# Edits to a minibinder against a Rubrobacteraceae anti-sigma factor antagonist

A phenylalanine on the target's first helix formed the landmark of this site, with binder side chains gathered around its ring. The target was an anti-sigma factor antagonist from Rubrobacteraceae, possibly a single domain of it, and the binder was a 79-residue miniprotein. All structures and binding effects reported here were computed, and none was measured.

Target sequence: MDLHTAPKFQGAVERAAENESVGAVVVDLEEVAFMDSTALSSLMRSKDTLDQRGISLRLAAPSRAVERIFSVTGFQDYFDIFPSREAAIPA

Starting binder: SEPPGVEVEELPDGTVVIRIKSPGFNPPFPPDQFFYARELLERLKERLRTATDEEDRRIIIDLIRSYERSRRLAARAQQ

Folding the sequences together gives this model.
Amino acid sequence: MDLHTAPKFQGAVERAAENESVGAVVVDLEEVAFMDSTALSSLMRSKDTLDQRGISLRLAAPSRAVERIFSVTGFQDYFDIFPSREAAIPA
Amino acid sequence: SEPPGVEVEELPDGTVVIRIKSPGFNPPFPPDQFFYARELLERLKERLRTATDEEDRRIIIDLIRSYERSRRLAARAQQ
Repeated sequence: MDLHTAPKFQGAVERAAENESVGAVVVDLEEVAFMDSTALSSLMRSKDTLDQRGISLRLAAPSRAVERIFSVTGFQDYFDIFPSREAAIPA
Repeated sequence: SEPPGVEVEELPDGTVVIRIKSPGFNPPFPPDQFFYARELLERLKERLRTATDEEDRRIIIDLIRSYERSRRLAARAQQ
């Protein structure tokens, strides 16, 4: 097994995907000031993994800079994006 | 030791909250994500073709360069 396993984010998504009682994964971006292409592709992979198990991926609290990245790339149409963690948690 | 890059909270309603604990969200580029990386690159190239705002163009160019850097790092890790 590769000891350079992806950062704890990917492992957390995979653990959530294996848990049958999980219906939603919220990625809280409140502390994130910038993103690169690795982050975007990891989010795309996470959405695909979770979709295969019927689990919704939700993104919460992006900063203005991160919102600009989603707008410029058109990813606001691909991801479910919410202004806060509270808004992203299913009712 | 270095704090982890995420915090995970499991809520009773079946929601898992993964909080990114770093101002930069830039996980490593694992090799098995090449399909997603290529789809992203094609989207970036298309958006760059039509973008006129200088800041938008800079953001797109920086993302393309980030992709190229991640590809080089992934290639070296497989040596």

In the starting model, the binder's second strand paired with the target strand running from Ala24 to Asp28. A binder loop then passed target Phe9, and two binder helices lay against the target surface around Ser37, Arg45 and Val72. Every edit was made in the binder, and each trial was compared with the parent, the best design up to that point.

## Trial 1: valine in place of Pro27, leucine in place of Ile60

The edited design was predicted to bind more tightly than the starting one. In the loop, Pro27 had rested on target Thr38 and Ala39. Valine reached target Ala6, Gln10 and Ser42 and made a backbone hydrogen bond to Thr38, while nearby binder Phe25 gained a backbone bond with target Asp36. Leu60, in the second helix, touched target Val72 as isoleucine had. Replacing proline frees a backbone NH and may have let the loop settle, although neither edit was tested alone. Both were carried forward.

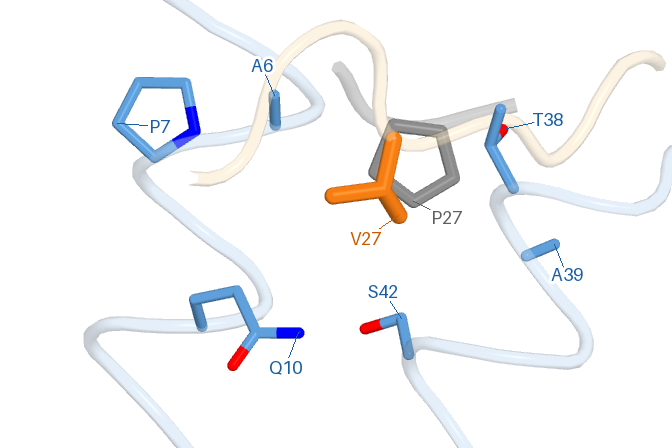
Valine in place of Pro27 near target Ala6, Gln10, Thr38 and Ser42, with the old side chain gray, the new one orange and target residues blue. Each close-up shows one of several predicted models, with close polar atoms joined by dashes; the text follows the consensus of the predictions, so the two can differ.

## Trial 2: leucine in place of Gly5, serine in place of Ile18, asparagine in place of Asp32

Predicted binding was about unchanged, and the parent was retained. Ile18, on the pairing strand, had filled a hydrophobic patch of target Phe9, Ala12, Val13 and Val25; serine kept only the backbone bonds. Asn32, in the first helix, gave up a salt bridge to target Arg45, and Leu5 only grazed the target. Binder Ser66 and Tyr67 also lost their hydrogen bonds to target Ser37. The contacts did not explain why these losses cost so little.

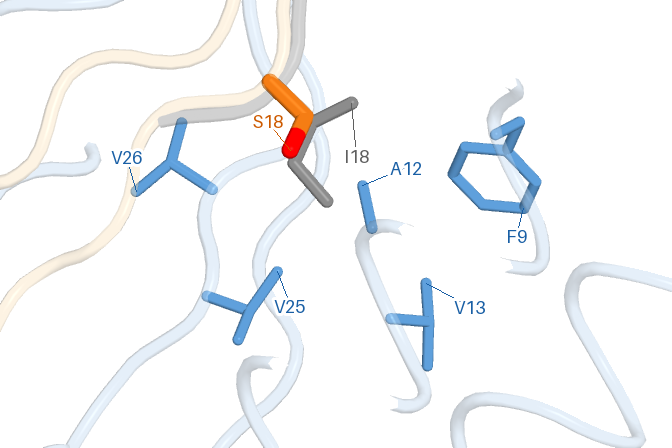
Serine in place of Ile18, with target Phe9, Ala12, Val13 and Val25.

## Trial 3: leucine in place of Ile18, histidine in place of Asp32

This pair scored level with the parent and was not kept. Leucine, similar to isoleucine in size and hydrophobicity, covered the same patch. His32 made no lasting contact, again suggesting that the salt bridge to target Arg45 was dispensable.

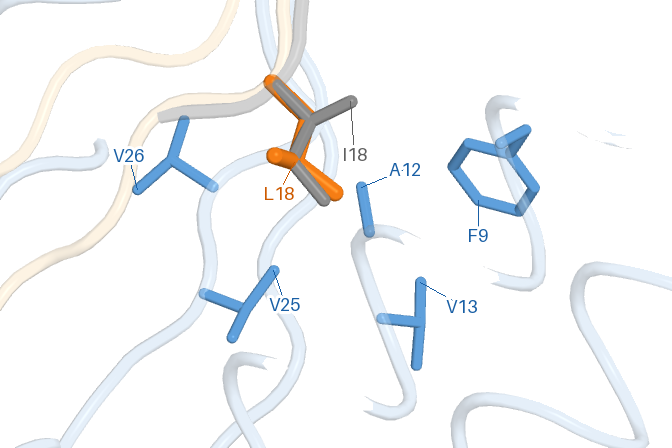
Leucine in place of Ile18, with target Phe9, Ala12, Val13 and Val25.

## Trial 4: serine in place of Val17, serine in place of Asn26, threonine in place of Val27

No clear change in binding was predicted, so the parent stood. On the strand, Ser17 exchanged packing against target Val26 and Arg85 for a hydrogen bond to Arg85. In the loop, Ser26 bonded to target Asp36 and Thr38, which asparagine had only brushed. Thr27 added a bond to the Thr38 backbone but left target Ala6 and Gln10. The new polar contacts may have balanced the lost packing.

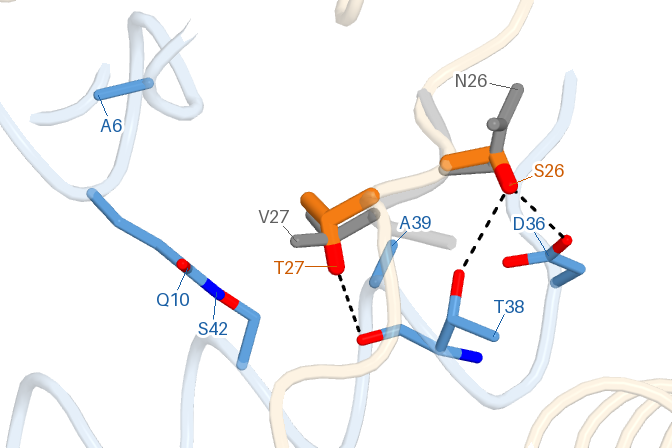
Threonine in place of Val27 and serine in place of Asn26, with target Gln10, Asp36, Thr38 and Ser42.

## Trial 5: asparagine in place of Val6, valine in place of Asp13

The design scored about the same as the parent and was set aside. Val6, on the first strand, had leaned on target Lys8 and Phe9, which polar asparagine hardly reached. Loop position 13 stayed at the fringe, near target Pro90. Both positions appeared to contribute little.

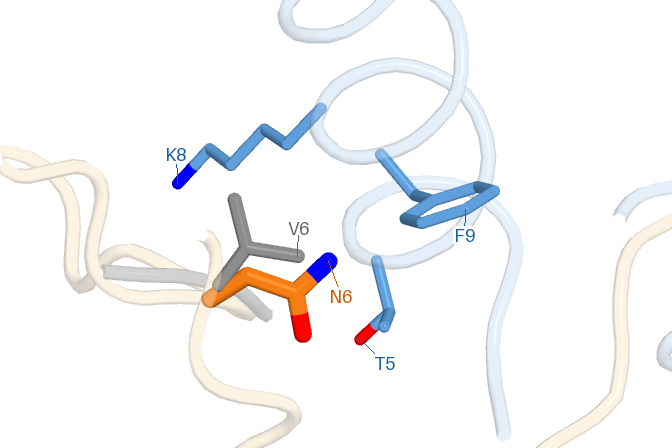
Asparagine in place of Val6, with target Thr5, Lys8 and Phe9.

## Trial 6: tryptophan in place of Leu60

This single edit was predicted to bind far more weakly and was discarded. Leucine had sat against target Val72, whereas tryptophan held no stable contact with the target. The indole was probably too bulky for a space that accommodated isoleucine or leucine.

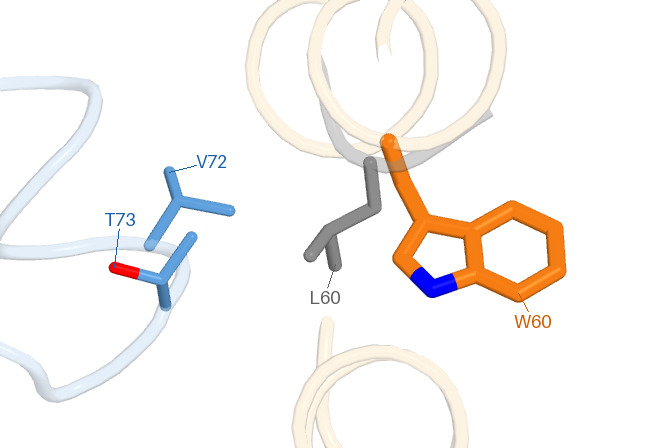
Tryptophan in place of Leu60, with target Val72 and Thr73.

## Trial 7: lysine in place of Arg43, glutamine in place of Leu63, aspartate in place of Ser70

Predicted binding was reduced, and the edits were dropped. Leu63, in the second helix, had packed against target Asp36, Ser37 and Leu40; glutamine instead bonded to the backbone of target Met35 and Ser37. In the first helix, Lys43 left target Phe75 for Gly74, Tyr78 and a salt bridge with Asp77, and binder Leu40 lost contact with target Ser37 and Leu40. Asp70 remained peripheral. The new polar bonds seemed a poor exchange for nonpolar packing, though no edit was isolated.

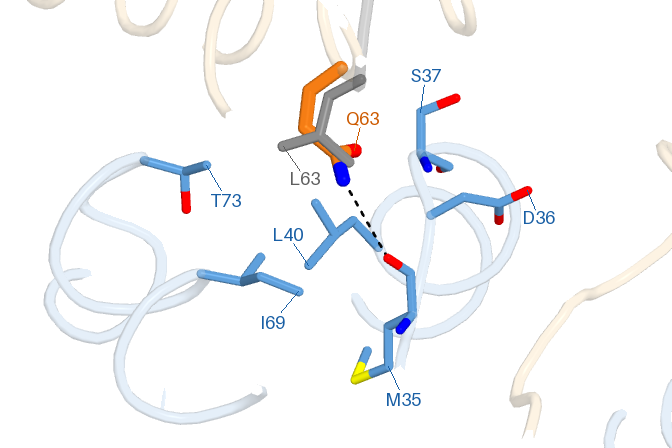
Glutamine in place of Leu63, with target Met35, Asp36, Ser37 and Leu40.

## Trial 8: leucine in place of Glu9, isoleucine in place of Gly24, leucine in place of Asp56

The combination scored below the parent, which stayed. Leu9, on the first strand, could not keep glutamate's salt bridge to target Arg85. Leu56, in the second helix, still touched target Val72 but lost the bridge to Arg68. Binder Asp53 also let go of that arginine, while Glu55 took it up. Ile24 made only glancing contact. Removing acidic partners from the target's arginines was a plausible cause.

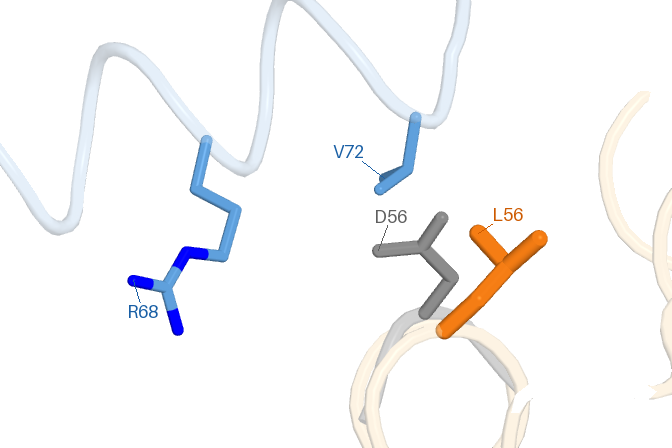
Leucine in place of Asp56, with target Arg68 and Val72.

## Trial 9: methionine in place of Arg19

Predicted binding held steady, and the edit was not adopted. From the pairing strand, Arg19 had formed salt bridges with target Asp28, Glu30 and Glu31, but it also lay near the positive charge of target Arg85. Methionine kept only the packing on Asp28. Relief of that repulsion may have offset the lost attraction, or the bridges may have been worth little.

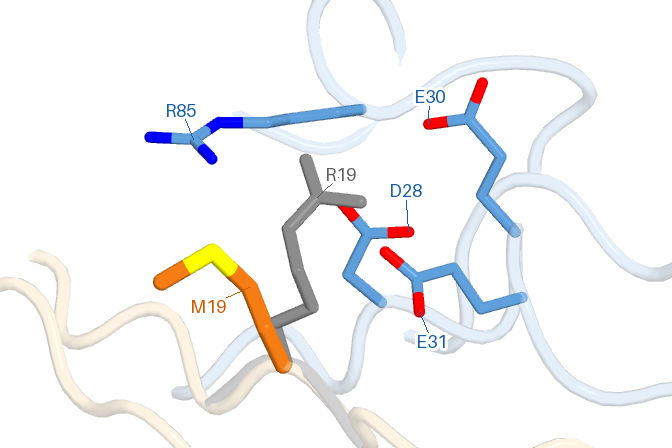
Methionine in place of Arg19, with target Asp28, Glu30, Glu31 and Arg85.

## Trial 10: isoleucine in place of Ser22, tyrosine in place of Leu60

Weaker binding was predicted, so neither edit went forward. Ile22 gave the loop new packing on target Asp2 and Thr5. Tyr60 stayed on target Val72 and bonded to its backbone, but binder Leu40 and Leu44 lost their contacts with target Met44 and Thr73, respectively. Given the tryptophan result, an aromatic ring at position 60 may have crowded the neighboring helix, although Ile22 could not be ruled out.

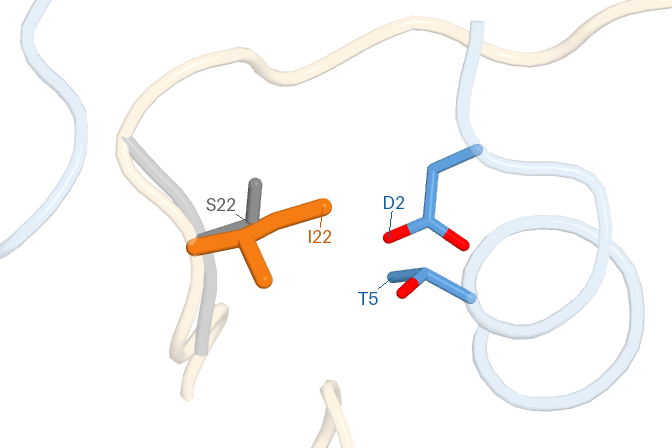
Isoleucine in place of Ser22, with target Asp2 and Thr5.

## Trial 11: glycine in place of Leu11, asparagine in place of Arg47, arginine in place of Leu63

This design scored far below the parent and was rejected. Gly11 removed the first strand's contact with target Ile89. Asn47, in the first helix, still bonded to the target backbone around Val72 but lost arginine's packing on Thr73. Arg63 scarcely met target Asp36 and Ser37 and no longer reached Leu40. A charged side chain probably suited this partly nonpolar spot poorly, but the other edits could have shared the cost.

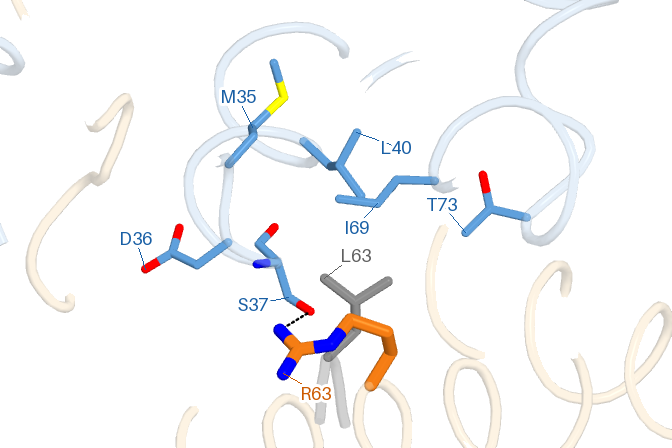
Arginine in place of Leu63, with target Asp36, Ser37 and Leu40.

## Trial 12: glutamate in place of Asp13, aspartate in place of Gly14, asparagine in place of Asp32

These edits left predicted binding essentially unchanged and were not retained. Asp14, at the start of the pairing strand, preserved the backbone bonds with target Gly23 and Ala24 and added a contact with Ser21. Glu13 stayed marginal, and Asn32 again lost the bridge to target Arg45. This end of the strand appeared to have room for a side chain.

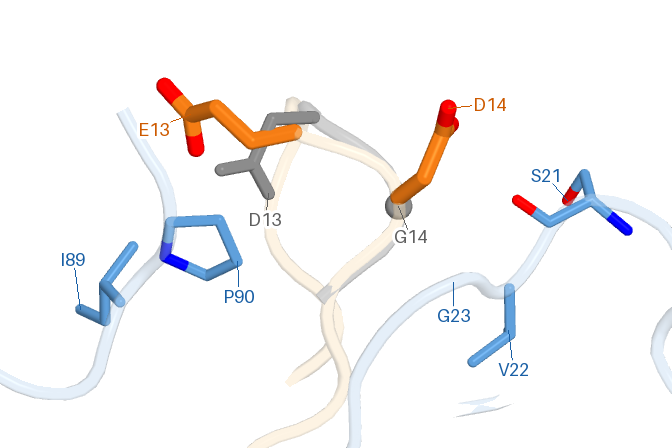
Aspartate in place of Gly14 and glutamate in place of Asp13, with target Ser21, Gly23 and Pro90.

## Trial 13: lysine in place of Ile18

The lysine variant was predicted to bind more weakly and did not replace the parent. The binder shifted, moving the backbone bonds of position 18 from target Val26 and Asp28 to Ala24 and Val26. Lysine left the Phe9 patch for target Ala16 and Val22, close to the like charge of Arg15, and binder Val6 and Glu9 lost their contacts. Since serine had been tolerated here, the likelier problem was fitting a long, charged side chain into a hydrophobic patch, rather than lost packing alone.

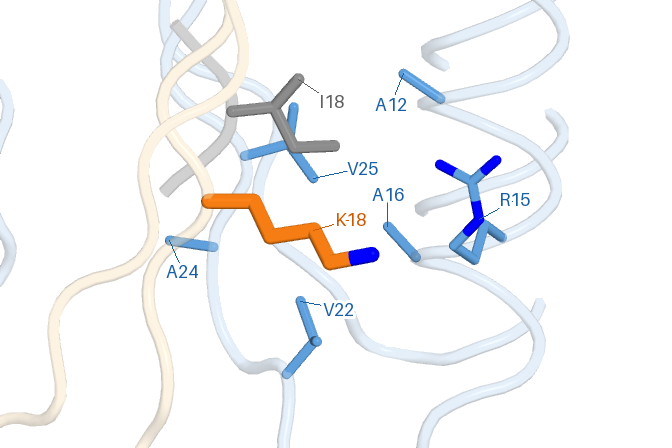
Lysine in place of Ile18, with the old binder laid onto the new pose beside target Arg15, Ala16, Val22 and Ala24.

## Trial 14: leucine in place of Val16, glutamate in place of Pro23, aspartate in place of Tyr36

The result scored on a par with the parent, which was kept. Leu16 and Glu23 preserved their backbone bonds to the target, and leucine still touched target Ala16, though not Val22. In the first helix, Tyr36 had lain across target Met44, Arg45 and Asp48 and bonded to Asp48; aspartate made no lasting contact. The contacts left this tolerance unexplained.

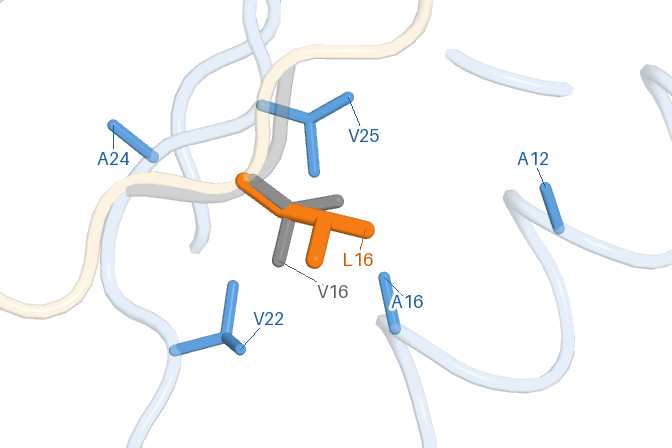
Leucine in place of Val16, with target Ala16, Val22 and Ala24.

## Trial 15: threonine in place of Gly24, serine in place of Asn26, leucine in place of Gln33

Predicted binding was improved, and the design became the new parent. In the first helix, Gln33 had hydrogen-bonded to target Ser41, whereas leucine packed against Ser41, Ser42 and Arg45, whose long aliphatic stem can support a nonpolar neighbor. Ser26 again bonded to target Asp36 and Thr38, and Thr24 only skimmed target Phe34. Because Ser26 had brought no net gain in trial 4, Leu33 was a plausible contributor, but it was not tested alone.

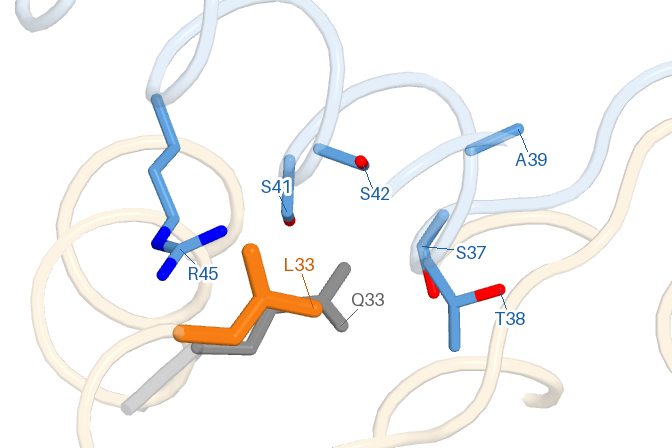
Leucine in place of Gln33, with target Ser41, Ser42 and Arg45.

## Trial 16: glycine in place of Leu63, alanine in place of Ser66

Much weaker binding was predicted, and the pair was discarded. Glycine removed the packing on target Asp36 and Leu40, and it also tends to destabilize helices. Ala66 lost serine's hydrogen bonds to target Ser37, and binder Tyr67 lost its bond there too. Bonds to Ser37 had disappeared without penalty in trials 2 and 3, which pointed to the missing leucine as the likelier cause.

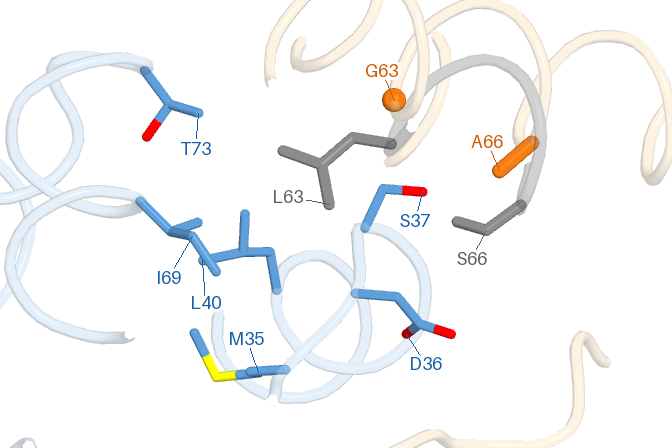
Glycine in place of Leu63 and alanine in place of Ser66, with target Asp36, Ser37 and Leu40.

## Trial 17: tyrosine in place of Pro3

The edit made no clear difference to predicted binding and was left out. Near the binder's N-terminus, proline had only brushed target Lys8, and the larger tyrosine did little more, grazing target Leu3 as well.

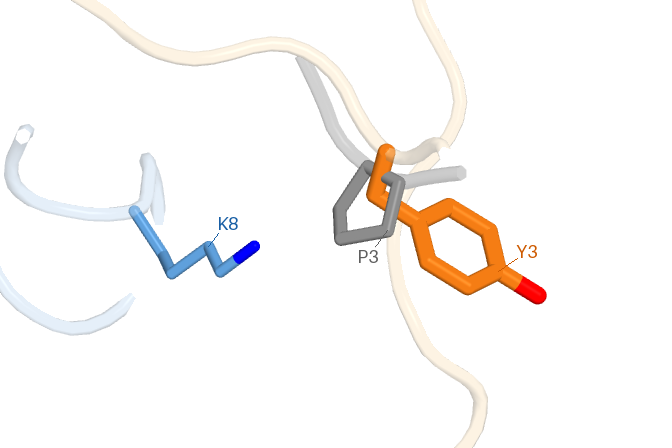
Tyrosine in place of Pro3, with target Lys8.

## Trial 18: histidine in place of Glu68

This variant scored above the parent and was carried forward. Neither side chain at this second-helix position made steady contact with the target, and the only other difference was a lost contact between binder Thr15 and target Pro90. The contacts therefore did not account for the gain, which may have reflected the binder's own charge or conformation.

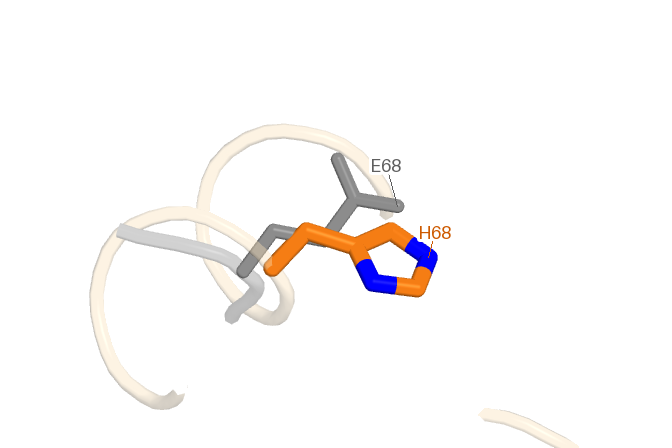
Histidine in place of Glu68, with no target residue close enough to be drawn.

## Trial 19: asparagine in place of Asp56, tryptophan in place of Tyr67

Predicted binding was reduced, and the parent remained. Asn56 kept its contact with target Val72 but turned the salt bridge with Arg68 into a hydrogen bond. Trp67 kept the backbone bond to target Ser37 and added packing there. As in trial 8, the decline accompanied loss of the charge at position 56, although the tryptophan could also have contributed.

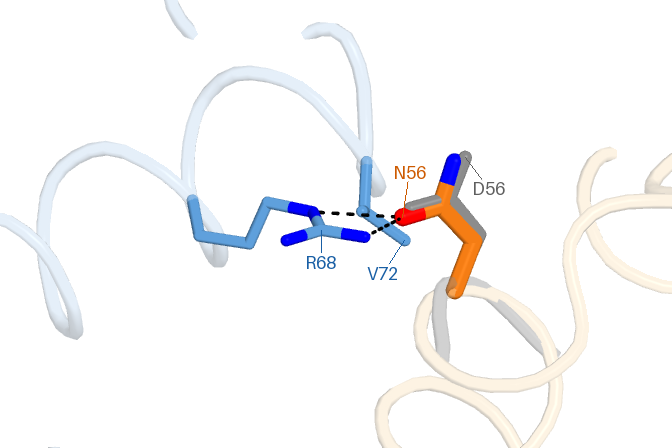
Asparagine in place of Asp56, with target Arg68 and Val72.

## The final design

The best design came from trial 18 and carried Thr24, Ser26, Val27, Leu33, Leu60 and His68. It scored far above the starting binder, and its interface was predicted with confidence.

Final binder: SEPPGVEVEELPDGTVVIRIKSPTFSVPFPPDLFFYARELLERLKERLRTATDEEDRRILIDLIRSYHRSRRLAARAQQ

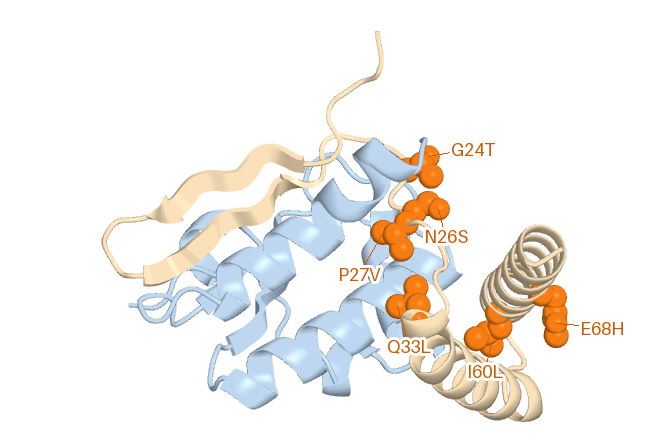
The whole final complex, with the target pale blue, the binder pale orange and side chains that differ from the start as orange spheres.

## What the predictions favored at this target

The modelled interface rested on backbone pairing between binder residues 14 to 20 and the target strand, with binder Ile18, Ile20 and Phe25 around target Phe9. Ile20 and Phe25 were never edited, so their importance was inferred from contacts alone. Position 18 accepted isoleucine, leucine or serine, but lysine was disfavored.

The predictions favored medium-sized aliphatic side chains in the second helix: leucine at 60 against target Val72, and leucine at 63 against target Asp36 and Leu40. They also favored aspartate at 56, facing target Arg68. The evidence for 63 and 56 came only from combined edits, as did the support for valine at 27, serine at 26 and leucine at 33 along the target's Asp36 to Arg45 stretch. Histidine at 68 helped in the model without a steady contact, while the salt bridges from binder Arg19 and Asp32 appeared expendable.

On these predictions, the features to avoid were bulky aromatics at 60, glycine or polar side chains at 63, a neutral residue at 56 and a positive charge at 18.